The target is a DNA-binding protein.

Target sequence: MISDANKAVNDLASIVPLLGGSSSRKDYEEARKLVEYLLEHDPGSPLVDMLTARIDAWEDNAVEFEEFNTRFEAGKNGVSLLRVLMQQYGLSQSDFENEIGNKSLVSRFLSGERSLTFDHMRALANRFQIPVSMFVD

Starting binder sequence: MSEREREARRLLFKLKRKIARGGFIDERKYELAIELVSVLERALDAGSERALDVVMRAARRIR

Predicted starting complex, target first:
Amino acid sequence: MISDANKAVNDLASIVPLLGGSSSRKDYEEARKLVEYLLEHDPGSPLVDMLTARIDAWEDNAVEFEEFNTRFEAGKNGVSLLRVLMQQYGLSQSDFENEIGNKSLVSRFLSGERSLTFDHMRALANRFQIPVSMFVD
Amino acid sequence: MSEREREARRLLFKLKRKIARGGFIDERKYELAIELVSVLERALDAGSERALDVVMRAARRIR
């Protein structure tokens, strides 16, 4: 008899239709509110990850998120990571002589005037002890 | 899934939602927040505990 498992799935889909396949804005908004509540009161709930995946999928196809989605994809680059590392470790543009070069050259990479080479990426990855894939565009 | 990965996913959700809701007066803060979210997602994809450590410390300072 499959009744207990089937009932649990149907009950969940009734309460949280986004998990049941709905793509309506109403169901998206309710799911979003639920995750916000769970993050405050029960952040370890398995529903958080399940709902977040469905929420992300809905937002990926929503017109009102188009500008955010575009800027988000544009920020997936090694220069963004370099800026984060500089902020986290209090490093300046003059602190990369061994990996990149002088302050002027680092400034041109940070502005986007130049792109990091694989040799730069490998040196930075080694210095910070993170995978080189973190720097690859 | 490790506790660090779980915490990182929660932080990613909160930051992404905060950014997507808008309300940033300062364009520079908006761009910084997007950069941190993008890097946090990359650290999760890489599966590196060290990368998560580094990025999460930076991201936790966004309010």

All structures and outcomes here are computed predictions, untested by experiment.

## Design 1

Problem: In binder helix 1, K16 forms a salt bridge with target D56 and rests against F68. What does K16R do?

Solution: The rank is about the same, so the starting binder remains the incumbent. Arginine also reaches target E59 and D60, but the extra salt bridges bring no clear benefit.

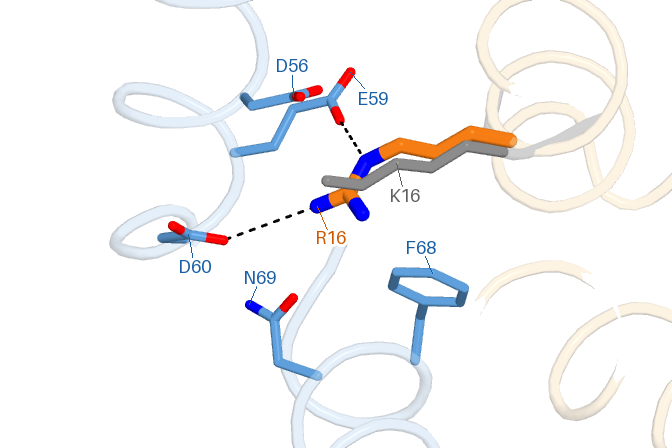
K16R, with the old side chain gray, the new one orange, and target residues including D56, E59, D60 and F68 blue. Dashes in these pictures mark polar contacts in a single prediction; the text follows the consensus of the predictions, so the two can differ.

## Design 2

Problem: In binder helix 2, R42 lies against target M134 and hydrogen-bonds to its backbone. How does R42D fare?

Solution: It ranks level with the incumbent and is not kept. Aspartate still touches M134 but loses the hydrogen bond, which seems dispensable here.

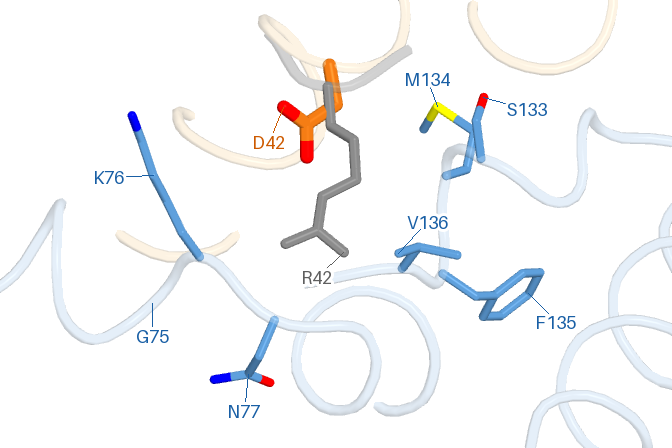
R42D beside target K76, N77, S133 and M134.

## Design 3

Problem: In binder helix 3, V54 touches target Y89, and the A58 backbone hydrogen-bonds to target Q88. What happens when V54I and A58L join K16R?

Solution: The design ranks higher and becomes the incumbent. I54 adds contact with target Q88, L58 with Q87, and R16 with E59 and D60. Since K16R alone changes little, fuller packing by helix 3 is the likelier cause.

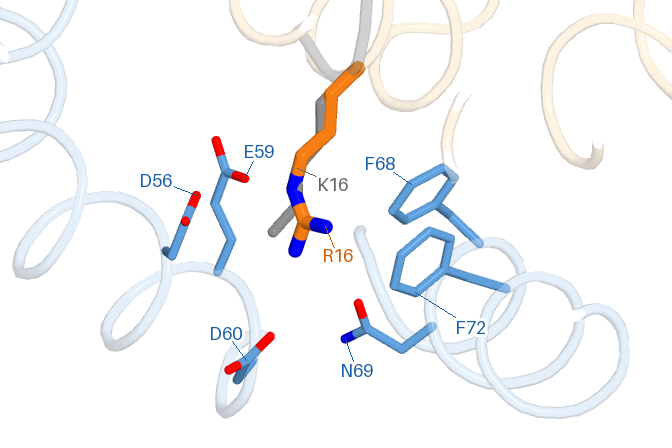
K16R among target D56, E59, D60 and F68.

## Design 4

Problem: R21 in binder helix 1 sits near the like-charged target R32, while A43 and A46 in helix 2 touch target M134. What follows from R21Q, A43I and A46W?

Solution: The rank hardly moves, and the incumbent stays. Q21 removes the charge clash and W46 reaches target S133, but I43 only grazes M134 and binder E27 loses its salt bridge to target R71. Gains and losses may cancel.

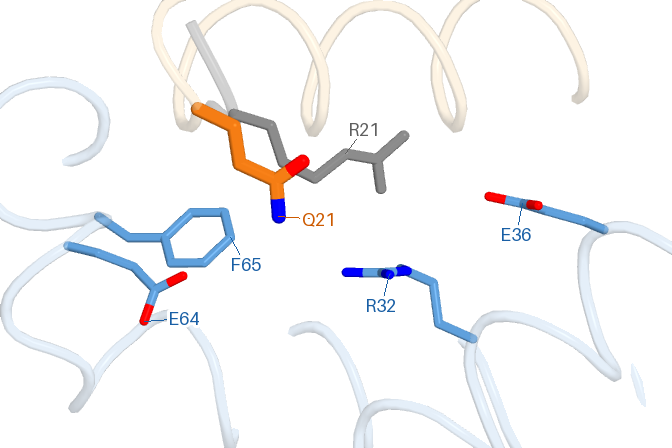
R21Q near target R32, E64 and F65.

## Design 5

Problem: V37 in binder helix 2 leans on target F72. Where does V37A rank?

Solution: Higher, so the edit is carried forward. Alanine still touches F72, binder E35 regains a hydrogen bond to target S80, and binder S38 shifts its bond from the target G75 backbone to that of F72. A smaller side chain may let the helix seat better against the ring.

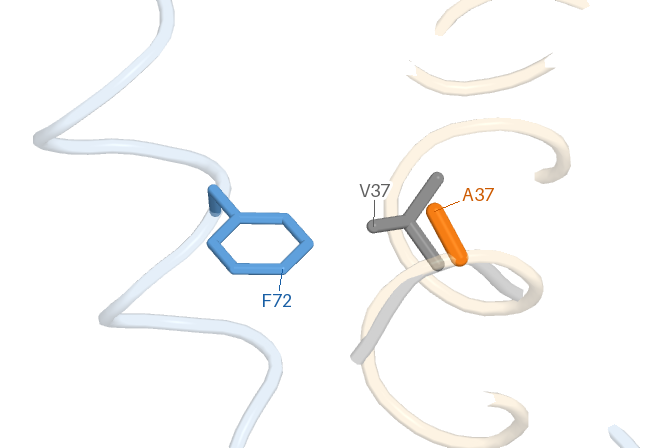
V37A next to target F72.

## Design 6

Problem: R10 in binder helix 1 touches target L39. In helix 2, E41 pairs with target K76, and R42 now hydrogen-bonds to the target backbone at K76, S133, M134 and V136. How do R10F, E41Y and R42F fare?

Solution: Together they rank lower. The rings keep some packing but give up the salt bridge and backbone bonds. Those polar losses may be responsible, although R42D shows that position 42 can tolerate change.

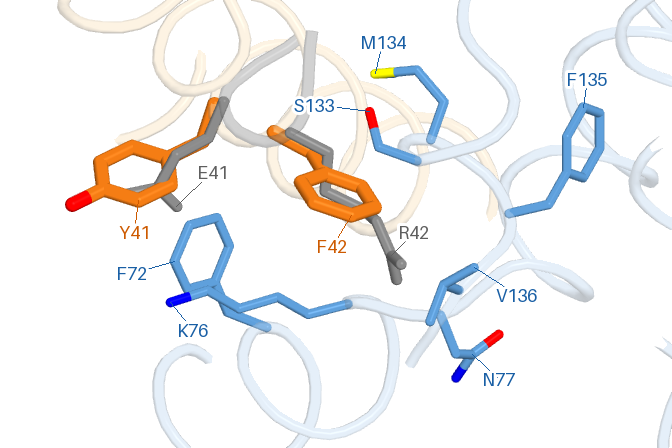
R42F and E41Y with target F72, K76 and M134.

## Design 7

Problem: Along binder helix 2, E35 bonds with target S80 and R83, L36 touches V84, and S38 nestles against F72, G75 and K76. What do E35D, L36K and S38N do?

Solution: The design ranks far lower. D35 keeps its partners, but K36 scarcely reaches target V84 and N38 loses G75 and K76. A charge beside a nonpolar residue and crowding at position 38 are both plausible causes.

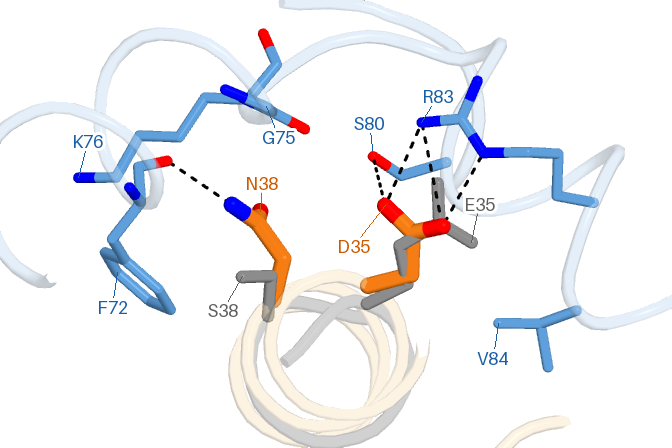
S38N and E35D with target F72, G75, S80 and R83.

## Design 8

Problem: L52 in binder helix 3 has no lasting contact with the target. Does L52I change the rank?

Solution: Not appreciably, and the incumbent stands. Isoleucine also stays off the interface, probably making this swap of similar side chains unimportant.

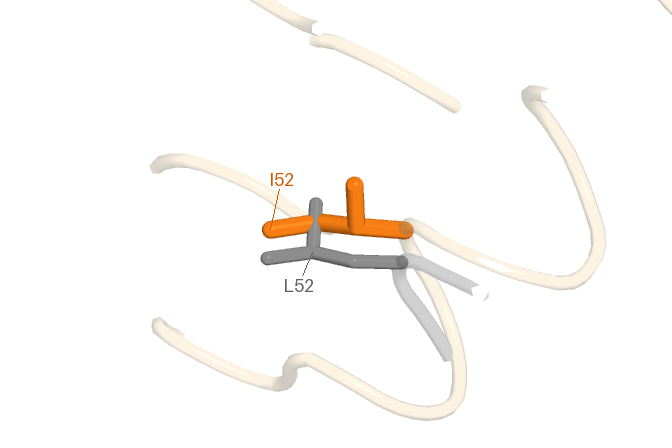
L52I, with no target residue close enough to draw.

## Design 9

Problem: L32 in binder helix 2 lies against target Q87. What is the effect of L32R?

Solution: The result is a near tie, so leucine stays. Arginine only brushes Q87, suggesting that this contact contributes little.

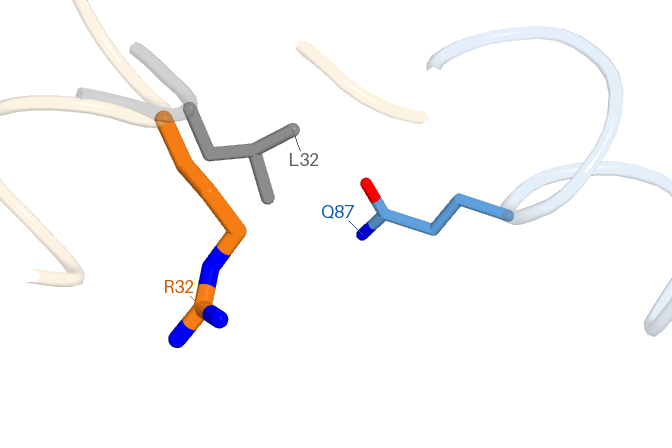
L32R beside target Q87.

## Design 10

Problem: Binder R16 pairs with target D56 and D60 and touches F68. How does the reversal R16K rank?

Solution: About level, and arginine is retained. Lysine loses D60, keeps D56 and F68, and adds target F72. Either long, positive side chain appears to suit this acidic patch.

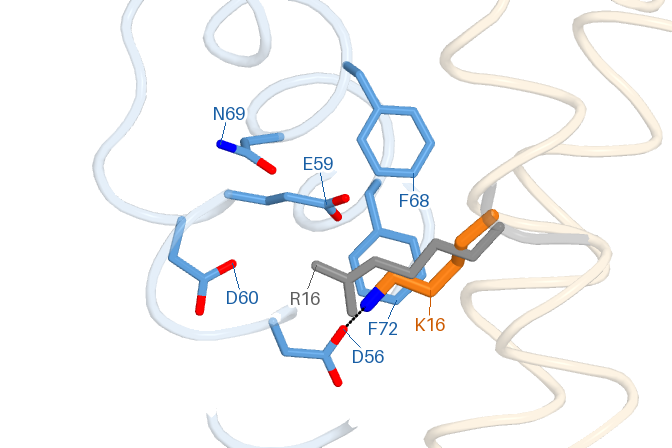
R16K among target D56, D60, F68 and F72.

## Design 11

Problem: F13 in binder helix 1 sits among target V35, L39, T52 and I55. What does F13I do?

Solution: Little changes in rank, and the edit is dropped. Isoleucine reaches only L39 and T52, while binder R10 finds target P43, V48 and D49, possibly making up for the thinner packing.

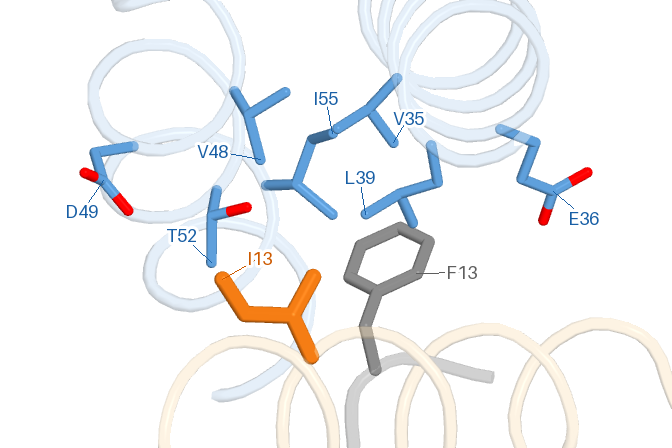
F13I with target V35, L39, T52 and I55.

## Design 12

Problem: In binder helix 2, S38 meets target F72, G75 and K76, V39 meets S80, L81 and V84, and E41 pairs with K76. Where do S38N, V39L and E41T place the design?

Solution: It ranks lower than the incumbent. L39 keeps its target neighbours, but N38 loses target G75 and T41 leaves the interface. The missing salt bridge or the bulk at position 38 could account for this.

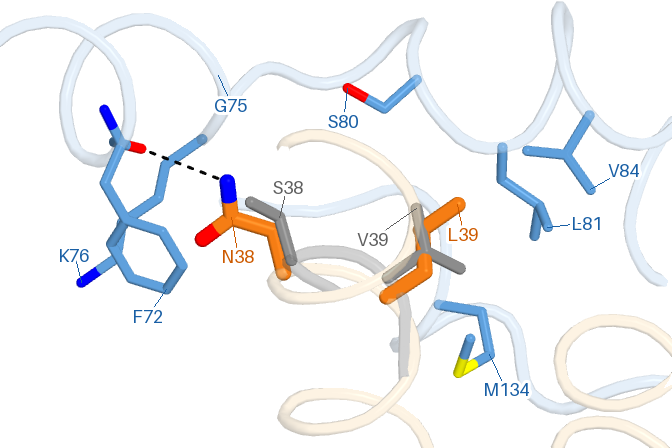
V39L and S38N with target F72, K76, L81 and V84.

## Design 13

Problem: Binder K14 (helix 1) pairs with target E40, L32 touches target Q87, and R50 (helix 3) hydrogen-bonds to the target F128 backbone. What comes of K14E, L32V and R50K?

Solution: A lower rank. The salt bridge and backbone bond disappear, V32 hardly reaches Q87, and K50 rests on target I130. Placing an acid near E40 may hurt, though no variant isolates that edit.

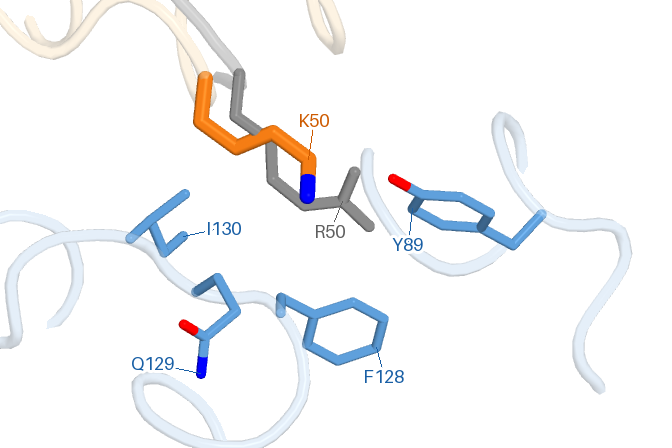
R50K near target F128, Q129 and I130.

## Design 14

Problem: A20 in binder helix 1 touches target F65 and F68, while binder S38 and R50 bond to the target backbone at F72 and F128. How do A20Y, S38Y and R50Q fare?

Solution: This combination ranks far lower. Y20 adds target E59, but Y38 and Q50 lose the backbone bonds. Tyrosine may be too large where serine fits against target G75, although any of the edits could contribute.

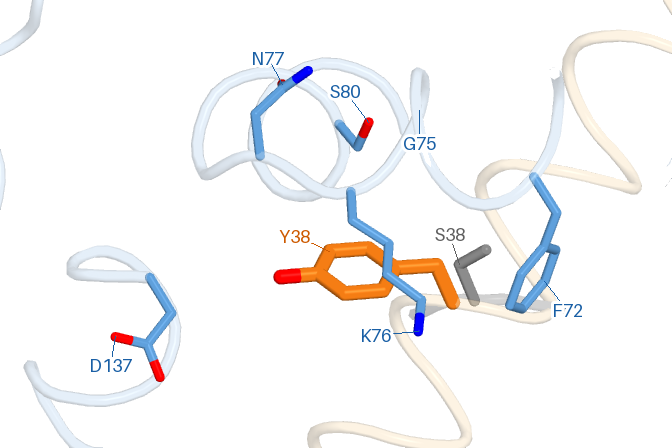
S38Y among target F72, G75, K76 and S80.

## Design 15

Problem: R6 in binder helix 1 only skims target G44. What happens with R6N?

Solution: The edit ranks lower. Asparagine settles against target P43, and the contacts do not explain the decline.

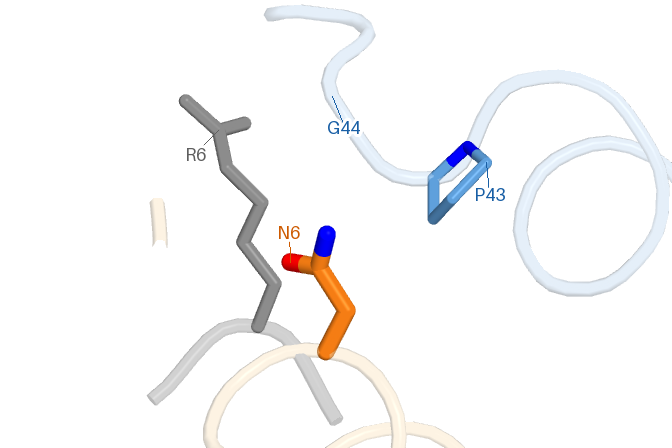
R6N beside target P43 and G44.

## Design 16

Problem: Binder F13 covers the nonpolar patch around target V35 and I55, and binder E35 pairs with target R83. What if F13L and E35N accompany R6N?

Solution: The design ranks far lower. N6 again touches target P43, L13 trades its packing for a backbone hydrogen bond to target R32, and neutral N35 keeps target S80 but loses R83. The lost packing and salt bridge probably add to the cost of R6N.

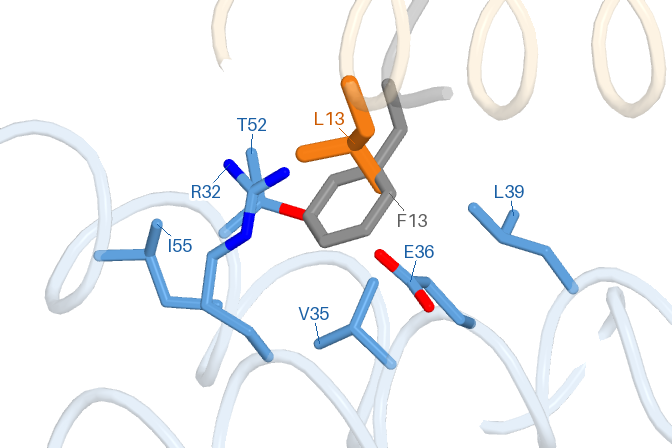
F13L with target R32, V35, L39 and I55.

## Design 17

Problem: Binder R16 pairs with target D56 and D60, E41 pairs with target K76, and R42 bonds to the target backbone. How do R16Y, E41L and R42Q rank?

Solution: Far lower than the incumbent. Y16 hydrogen-bonds to target N69 and L41 keeps F72, but their salt bridges vanish, and Q42 makes only glancing contacts. Removing these charged anchors together is the likely cause.

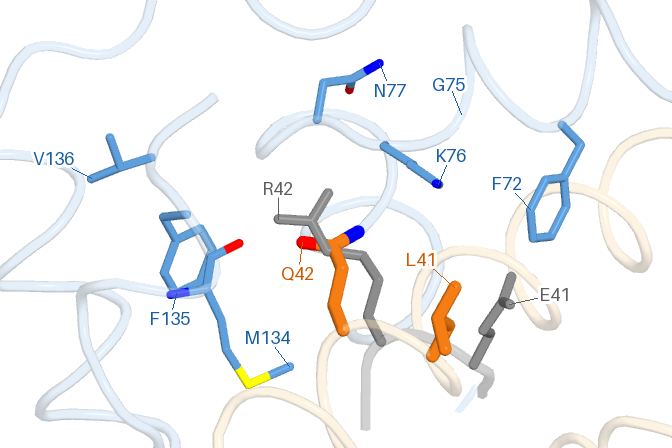
R42Q and E41L near target F72, K76 and M134.

## Design 18

Problem: In binder helix 1, R6 skims target G44, L11 has no stable target contact, and I19 touches target F68. What do R6E, L11M and I19A do?

Solution: They leave the rank essentially unchanged and are not kept. A19 still touches F68, which binder I34 now reaches too, so a large side chain at position 19 seems unnecessary.

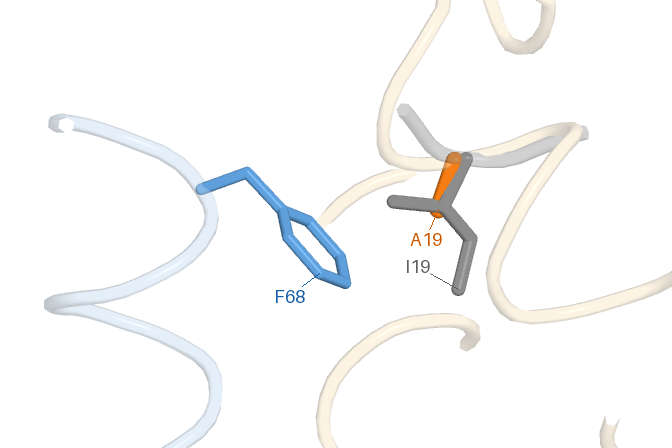
I19A next to target F68.

## Design 19

Problem: Binder I19 touches target F68, S38 bonds to the target F72 backbone, and I54 lies against target L85, Q88 and Y89. What results from I19A, S38A and I54R?

Solution: The design ranks higher and takes over as incumbent. A19 keeps F68, and A38 fits against target F72, G75 and K76 without the hydrogen bond. R54 touches target Y89 and I130 and bonds to the F128 backbone in place of binder R50. Alanine's compact fit or arginine's reach may help, but neither is tested alone.

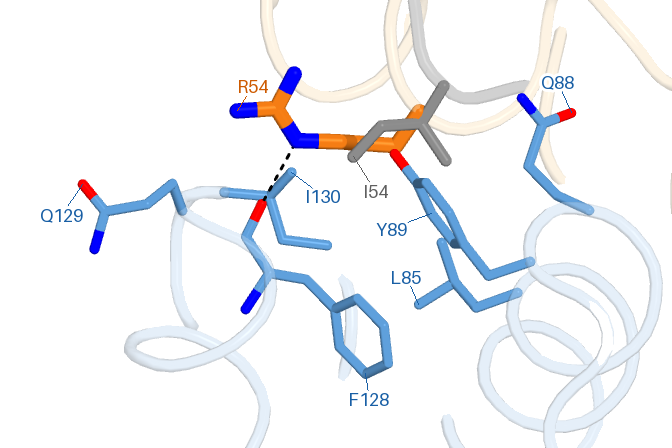
I54R among target Y89, F128 and I130.

## The final binder

Design 19 is the best overall and ranks far higher than the start, with a confidently predicted interface. It carries K16R, I19A, V37A, S38A, V54R (by way of isoleucine) and A58L.

Final binder sequence: MSEREREARRLLFKLRRKAARGGFIDERKYELAIELAAVLERALDAGSERALDRVMRLARRIR

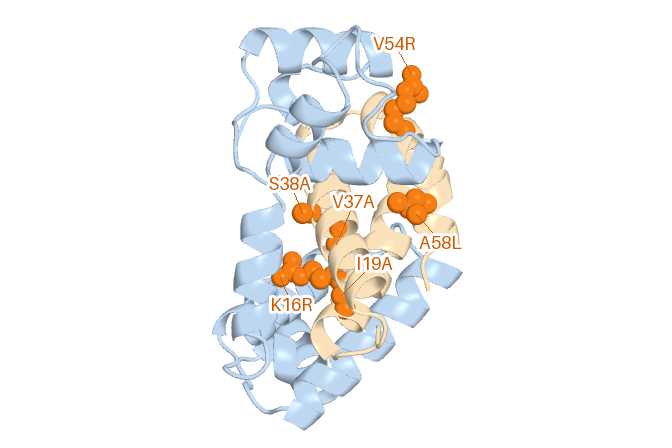
The final complex, with the target pale blue, the binder pale orange, and side chains that differ from the start as orange spheres.

The predictions favor small side chains at binder positions 37 and 38, where helix 2 passes target F72. Only V37A shows a benefit on its own, but every design with asparagine or tyrosine at 38 ranks lower. Nearby, the best design keeps nonpolar L36 and V39 against target V84, and acidic E35 and E41 opposite target R83 and K76.

On binder helix 1, they favor positive residues at 14 and 16, facing target E40 and D56, and a hydrophobic residue at 13 that stays packed against target L39 and T52. On helix 3, the favored combination has arginine at 54, reaching the target F128 backbone, and leucine at 58 against target Q88.

The predictions argue against bulk at binder position 38, asparagine at 6, and stripping away several charged contacts at once, though most of this evidence comes from combined edits. Extra salt bridges alone do not ensure a higher rank.